User: The target is a SnoaL-like domain-containing protein from Actinomycetes.

Target sequence: MSNKDVVAGFFAAGEADDVAAAIAHFAEDGVWIAAEGPEPGTTYRKPAMSELLTKLITVRKEYEAKGVKIAYGDLVEAGDKVYLEIVISLDGKVLDRSVDVFTVVDGRIAVKDVYRKA

Starting binder: SSSEEEEALLVKLLEEGGVSGIDALIIYLKLLLLFVENANASDEEFREKVEEVLRSLGVEDEDFAKRFKKAVLRIRKERKQ

Co-folded model of the target and the binder:
Amino acid sequence: MSNKDVVAGFFAAGEADDVAAAIAHFAEDGVWIAAEGPEPGTTYRKPAMSELLTKLITVRKEYEAKGVKIAYGDLVEAGDKVYLEIVISLDGKVLDRSVDVFTVVDGRIAVKDVYRKA
Amino acid sequence: SSSEEEEALLVKLLEEGGVSGIDALIIYLKLLLLFVENANASDEEFREKVEEVLRSLGVEDEDFAKRFKKAVLRIRKERKQ
């Protein structure tokens, strides 16, 4: 199973609203680093990242109900890193651009590092 | 209040401030993500984020900007409960 397959599994579980399965892709000491907050960003460990993902799934559902398009780029693997560009738009207008940088170690996500364009 | 009530309030305020149609809806949708991604920010830090959104729209009416920020911060507080 490639590092890209681990990350794809995380997103597939999230798309299925399966928070527990999605978060299980993280290592026990894995972290999700938000784009906001003091350096390196607000850092979530497993219990807190489950709550965060639950809230993000709620936002996604509201977006889908309004006709928002969430466009996932291709997963790009480079060594222990996997990169993903995400563009969120409504009626051709961009709401958000972000890049997720995943570090994968021993088949588990050690870091999900989120970069968001201002 | 429900998400429908929040949307109606914020869109109405934006329209009173000269932001209308799809742009007002887009701002509301951006705020949904900001609430989640900035849950741990101070009120001051979050207010600065809202100011950045308003600047990107060219909003110059200071009284409107204050009313909008107050409404957004109230909604943020309610969502954190």

Reply: All structures and effects on binding discussed here come from computational prediction, not from laboratory measurement.

User: What do K30M, V36K and E37P do to the binder in the first trial?

Reply: The modelled interface deteriorates sharply, and the binder docks differently. Originally, its Lys30 rests on target Leu95, Val36 on target Lys55 and Leu56, and Glu37 forms a salt bridge with target Arg116. Now Met30 has no stable contact, Lys36 lies against Leu95 and Pro37 against target Leu90. Proline removes a charge and may distort helix 2, but no mutation can be singled out.

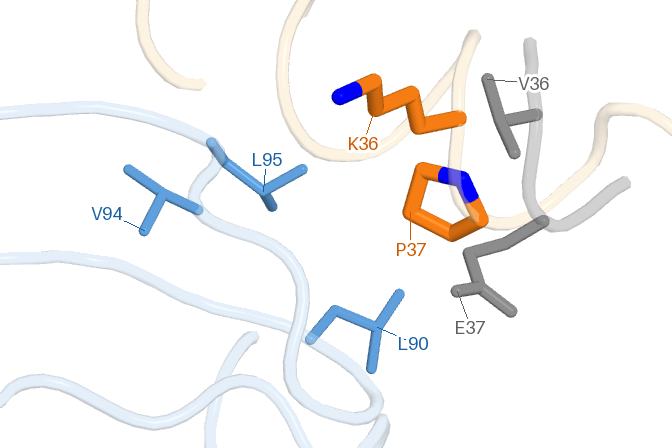
V36K and E37P near target Leu90, Val94 and Leu95, with the old binder overlaid on the new pose, old side chains gray, new ones orange and target residues blue. Throughout, dashed lines are the polar contacts of just the one model drawn; only those that persist from model to model count as bonds in the text.

User: What about E7Q, L29A and L33Y?

Reply: Predicted binding is greatly reduced, and no reliable pose emerges. Binder Glu7 normally pairs with target Lys66, Leu29 packs against target Tyr63 and Leu95, and Leu33 grazes Leu56, Tyr63, Asp96 and Arg116. Losing a charge, shrinking a hydrophobic contact or crowding the interface with tyrosine could each contribute.

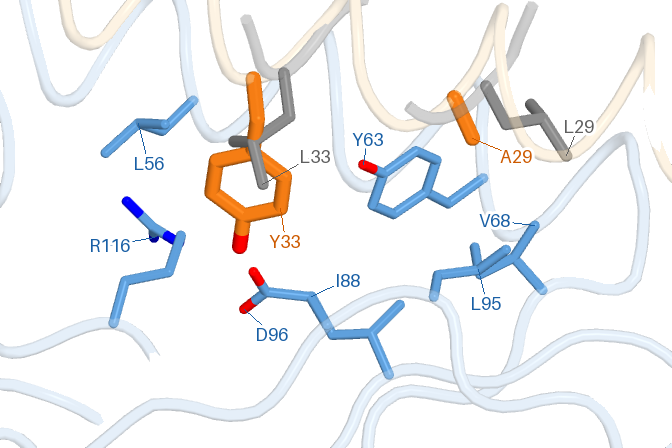
L33Y and L29A with target residues including Leu56, Tyr63, Leu95 and Arg116.

User: And E7K on its own?

Reply: By the model, it is far less likely to bind, again with no dependable pose. Glu7, in helix 1, sits near both Glu62 and Lys66 of the target. Lysine could suit the former but would repel the latter, so the salt bridge to Lys66 seems to matter more.

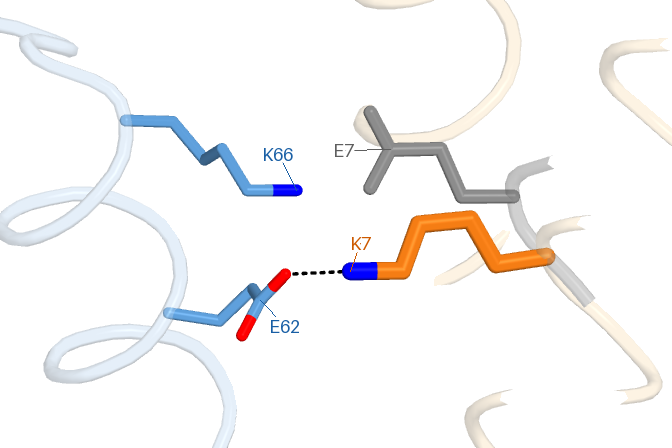
E7K beside target Glu62 and Lys66.

User: How do E15I, K49G and V72A fare?

Reply: They are far inferior by the score, and the binder's placement is uncertain. Its Lys49, in helix 3, gives up a salt bridge to target Glu36, while Glu15 and Val72 have no regular target contact to lose. Glycine and a smaller side chain at 72 might also weaken the fold.

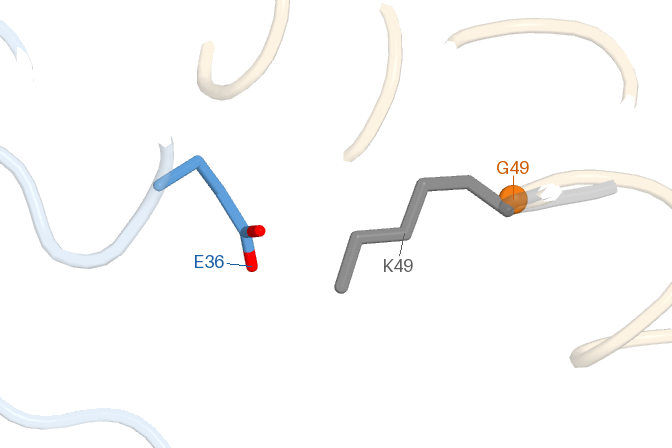
K49G near target Glu36, with the variant overlaid on the earlier pose.

User: What happens with N38G?

Reply: The modelled interface improves, and this becomes the template, the design that subsequent mutations are made on. Asn38, at the end of helix 2, lies against target Glu36, which glycine only brushes. However, binder Leu34 now packs against Glu36, Asn40 hydrogen-bonds to target Tyr44, and Leu25 reaches target Lys66. Glycine's flexibility may let the helix end and following loop settle better.

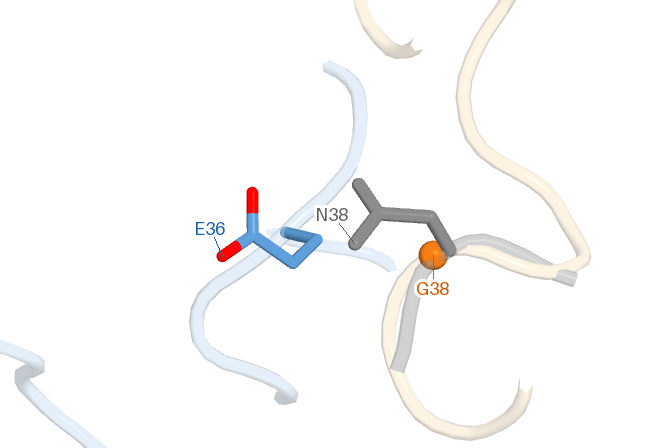
N38G beside target Glu36.

User: What does F68A do?

Reply: Predicted binding drops steeply, and the pose changes. Neither residue at this position in helix 4 holds a contact with the target. The large aromatic ring probably supports the binder's own core, and with it the shape of the binding face.

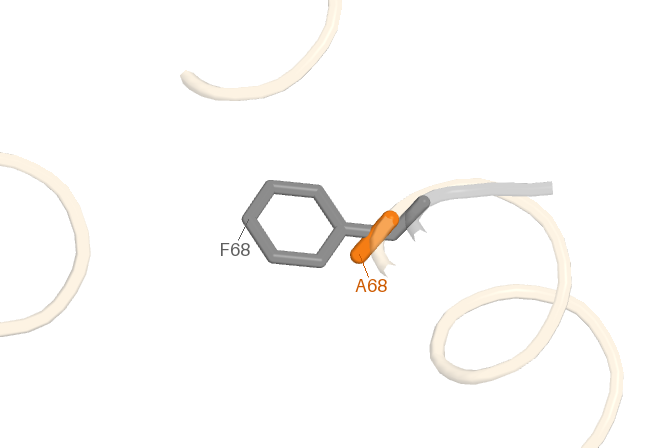
F68A, with the old binder overlaid on the new pose and no target residue close enough to show.

User: And A41L?

Reply: Predicted binding is essentially unchanged. Ala41, in the binder's loop, skims target Gly37 and Thr42, whereas the longer leucine packs against target Glu36. That contact alone brings no clear gain, so the template keeps alanine.

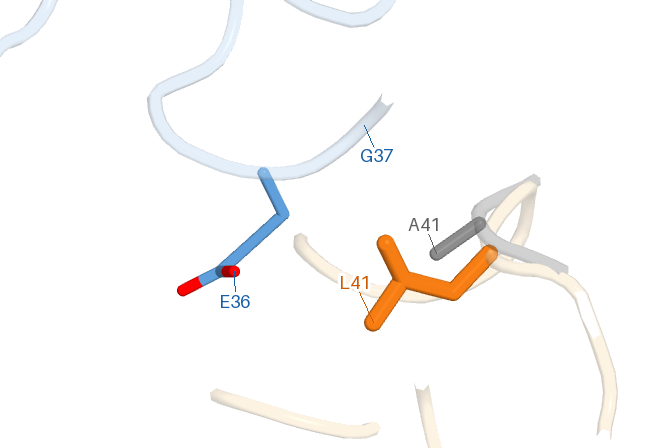
A41L near target Glu36 and Gly37.

User: What about its neighbour, with N40M?

Reply: The score is about level, and the template stays. Asn40 touches target Thr42 and hydrogen-bonds to Tyr44, while methionine packs against both. Binder Ile26 also loses touch with target Leu90. Nonpolar packing appears to make up for the lost hydrogen bond.

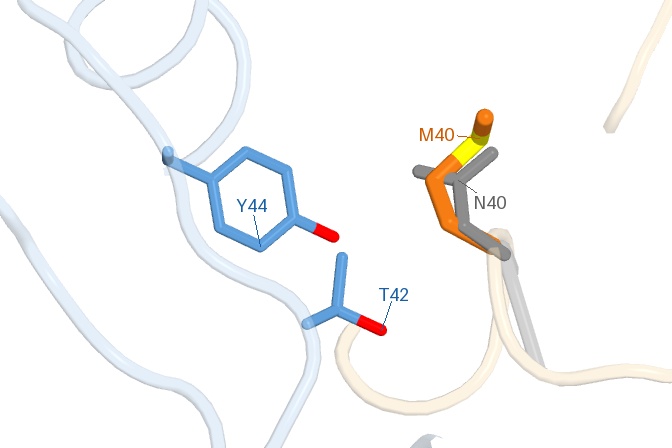
N40M with target Thr42 and Tyr44.

User: Suppose N40M and A41L are combined with E52R?

Reply: This design is superior by the score and becomes the template. Met40 rests on target Thr42 without the hydrogen bond to Tyr44, and Leu41 packs against target Glu36. Binder Leu32 gains target Tyr63, while Ile26 leaves Leu90. Position 52, in helix 3, makes no lasting contact before or after, though a positive charge may suit the nearby acidic Glu36. Since each loop mutation is neutral alone, the gain could come from their pairing, from Arg52 or from all three.

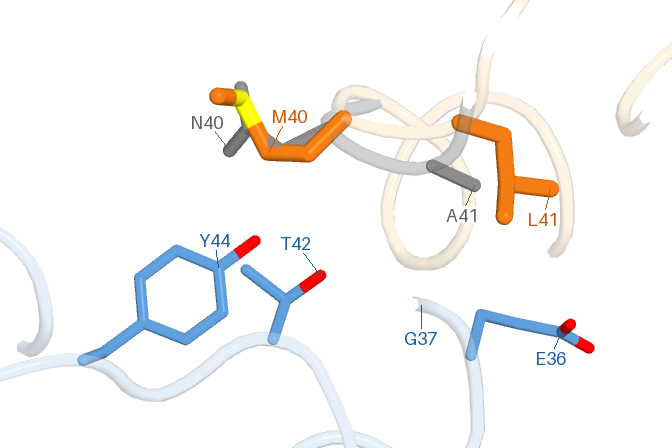
N40M and A41L with target Glu36, Gly37, Thr42 and Tyr44.

User: What comes of G21A, R79F and K80F?

Reply: The modelled interface deteriorates. Binder positions 21 and 79 stay clear of the target, and Phe80 only grazes target Lys55. Binder Tyr28 loses a hydrogen bond to target Glu62, Glu7 approaches that like charge, and Leu29 gains target Lys66. Replacing charges at the end of helix 4 with aromatic rings may be unfavorable, but the cause is unresolved.

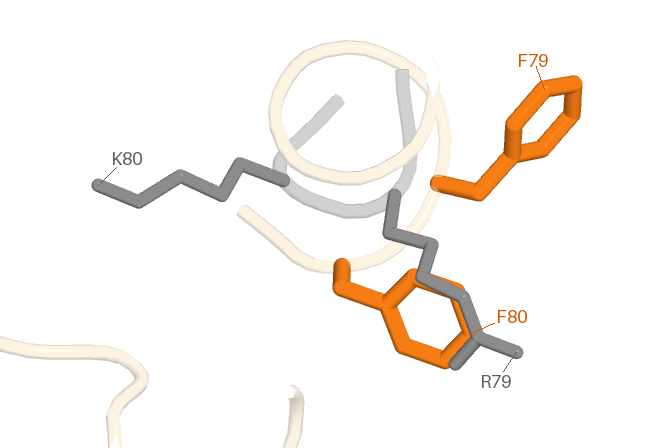
K80F and R79F, with no target residue close enough to show.

User: And L57V?

Reply: The design is about as likely to bind, by the model, and is not carried forward. Neither side chain, in helix 3, engages the target. Binder Lys30 loses its hydrogen bond to the backbone of target Leu95, apparently at little cost.

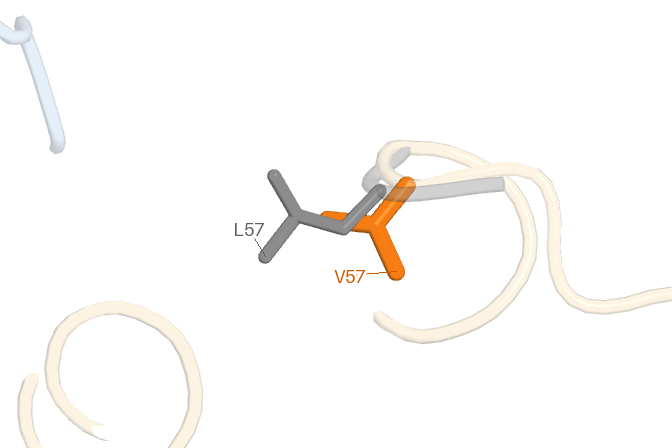
L57V, with no target residue in range.

User: What does G21A do alone?

Reply: Predicted binding holds steady, and so does the template. Neither glycine nor alanine contacts the target from this spot in helix 2. The earlier decline therefore probably involves the phenylalanines, by themselves or together with Ala21.

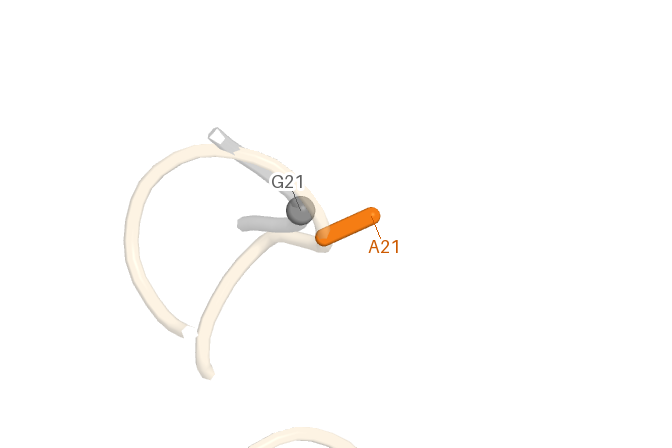
G21A, with no target residue near enough to draw.

User: How about S3K, K49G and K70E?

Reply: The modelled interface is comparable, so the template remains. In helix 1, Lys3 replaces serine's hydrogen bond to target Glu62 with a salt bridge, and position 70 stays out of contact. Gly49 loses target Glu36, but binder Arg52 now pairs with it, which may compensate. Binder Met40 also gains target Tyr44, while Leu32 loses Tyr63.

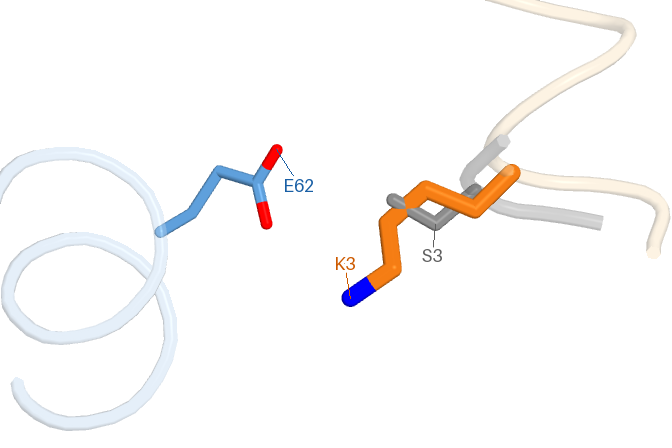
S3K beside target Glu62.

User: And S3K with L9I and F64L?

Reply: Again predicted binding is little changed, and nothing is adopted. Lys3 packs against target Glu62 and forms a salt bridge, while binder Tyr28 loses its hydrogen bond there, perhaps an even trade. Binder positions 9 and 64 remain hydrophobic and off the interface.

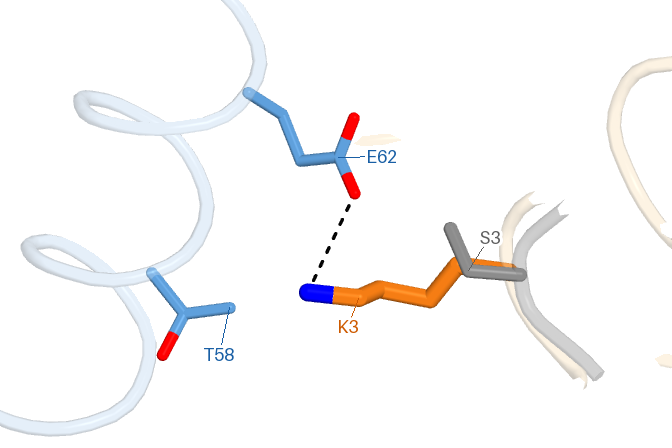
S3K with target Thr58 and Glu62.

User: What does M40I do?

Reply: It is inferior by the score. Isoleucine still touches target Thr42, but binder Lys49 no longer packs against target Glu36. Methionine and asparagine are both unbranched next to the backbone, so isoleucine's branch may fit this loop less well.

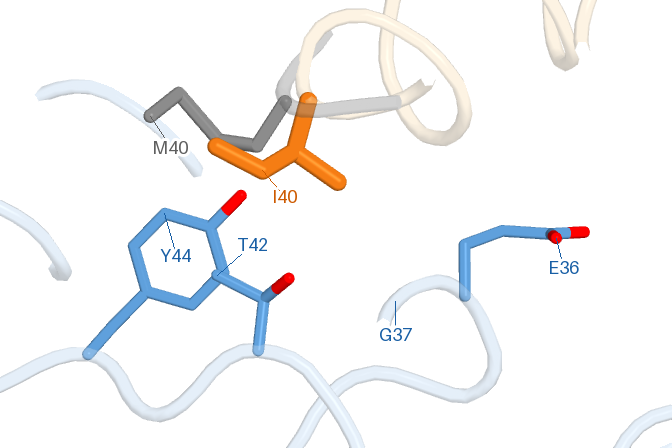
M40I with target Glu36, Gly37, Thr42 and Tyr44.

User: And V36M?

Reply: The modelled interface deteriorates markedly. Val36, in helix 2, fits against target Lys55 and Leu56, whereas methionine trades Leu56 for Val59. Binder Leu32 shifts from target Tyr63 to Val59, Leu25 leaves Lys66, and Lys49 stops packing against Glu36. The longer side chain seems to nudge the helix out of place, which would also fit the poor result with Lys36.

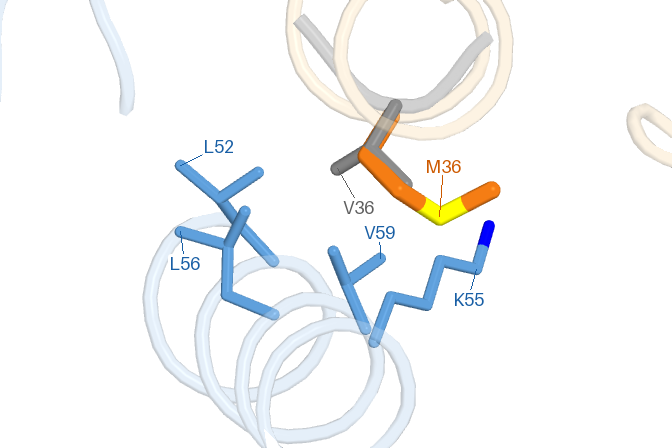
V36M with target Leu52, Lys55, Leu56 and Val59.

User: What about F46I, K49G and L54A?

Reply: By the model, this variant is much less likely to bind. Gly49 only brushes target Glu36, and binder Leu32 loses target Tyr63, although helix 2 picks up contacts with Leu95, Val59 and Tyr44. Binder positions 46 and 54 make no stable target contact either way. Because K49G is tolerated in another combination, I suspect that shrinking these hydrophobic residues alongside a glycine destabilizes helix 3.

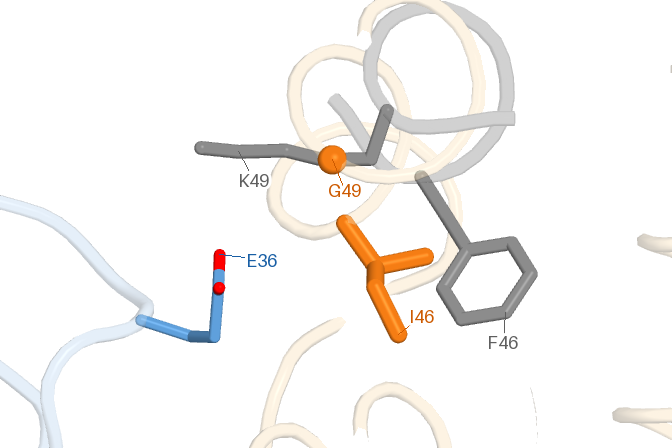
K49G and F46I, with target Glu36.

User: What happens with I22E?

Reply: Predicted binding is roughly unchanged, and the template stays. Ile22, early in helix 2, packs against target Leu90, a contact glutamate does not keep. Binder Ile26 moves from target Lys93 to Leu90 and Leu95, possibly filling in, while Lys30 loses its hydrogen bond to the Leu95 backbone.

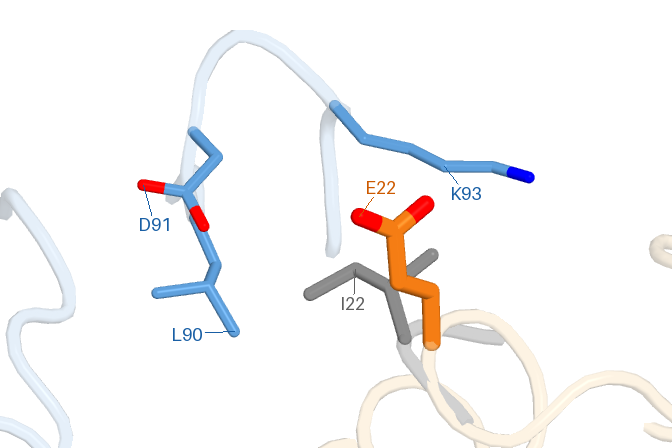
I22E near target Leu90, Asp91 and Lys93.

User: Which design is best overall, and what does this target want?

Reply: The best is the template from trial 9, carrying N38G, N40M, A41L and E52R. It is far superior to the start by the score, and its interface is predicted with confidence.

Final sequence: SSSEEEEALLVKLLEEGGVSGIDALIIYLKLLLLFVEGAMLSDEEFREKVERVLRSLGVEDEDFAKRFKKAVLRIRKERKQ

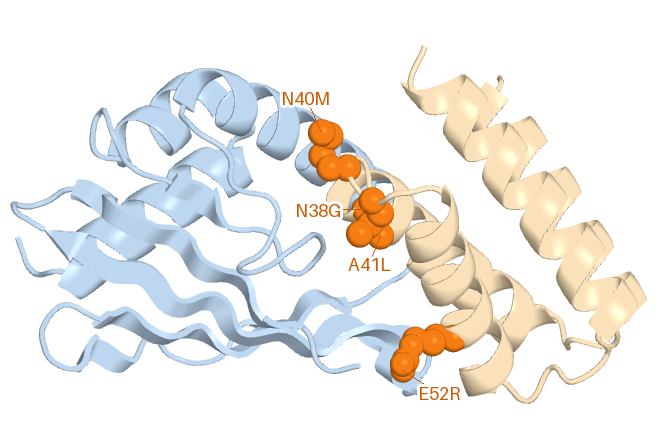
The final complex, with the target pale blue, the binder pale orange and side chains that differ from the start as orange spheres.

The predictions favor a hydrophobic face on helix 2, with binder Leu25, Leu29 and Leu32 covering target Leu90, Tyr63 and Leu95, and a compact valine at 36 against Lys55 and Leu56. Complementary charges surround that face: binder Glu7 meets target Lys66, Asp23 meets Lys93, Glu37 meets Arg116, and Lys49 meets Glu36. Of these, only Glu7 is tested alone. Target Glu62 accepts either serine or lysine at binder position 3, and position 22 tolerates losing its hydrophobic contact.

Around the binder's loop, the model prefers glycine at 38, and the combination of Met40 on target Thr42, Leu41 on target Glu36 and Arg52 in helix 3. It disfavors a positive charge at 7, long side chains at 36 and isoleucine at 40. It also argues against shrinking likely core residues such as Phe68, and possibly Phe46 and Leu54, even though they make no steady contact with the target.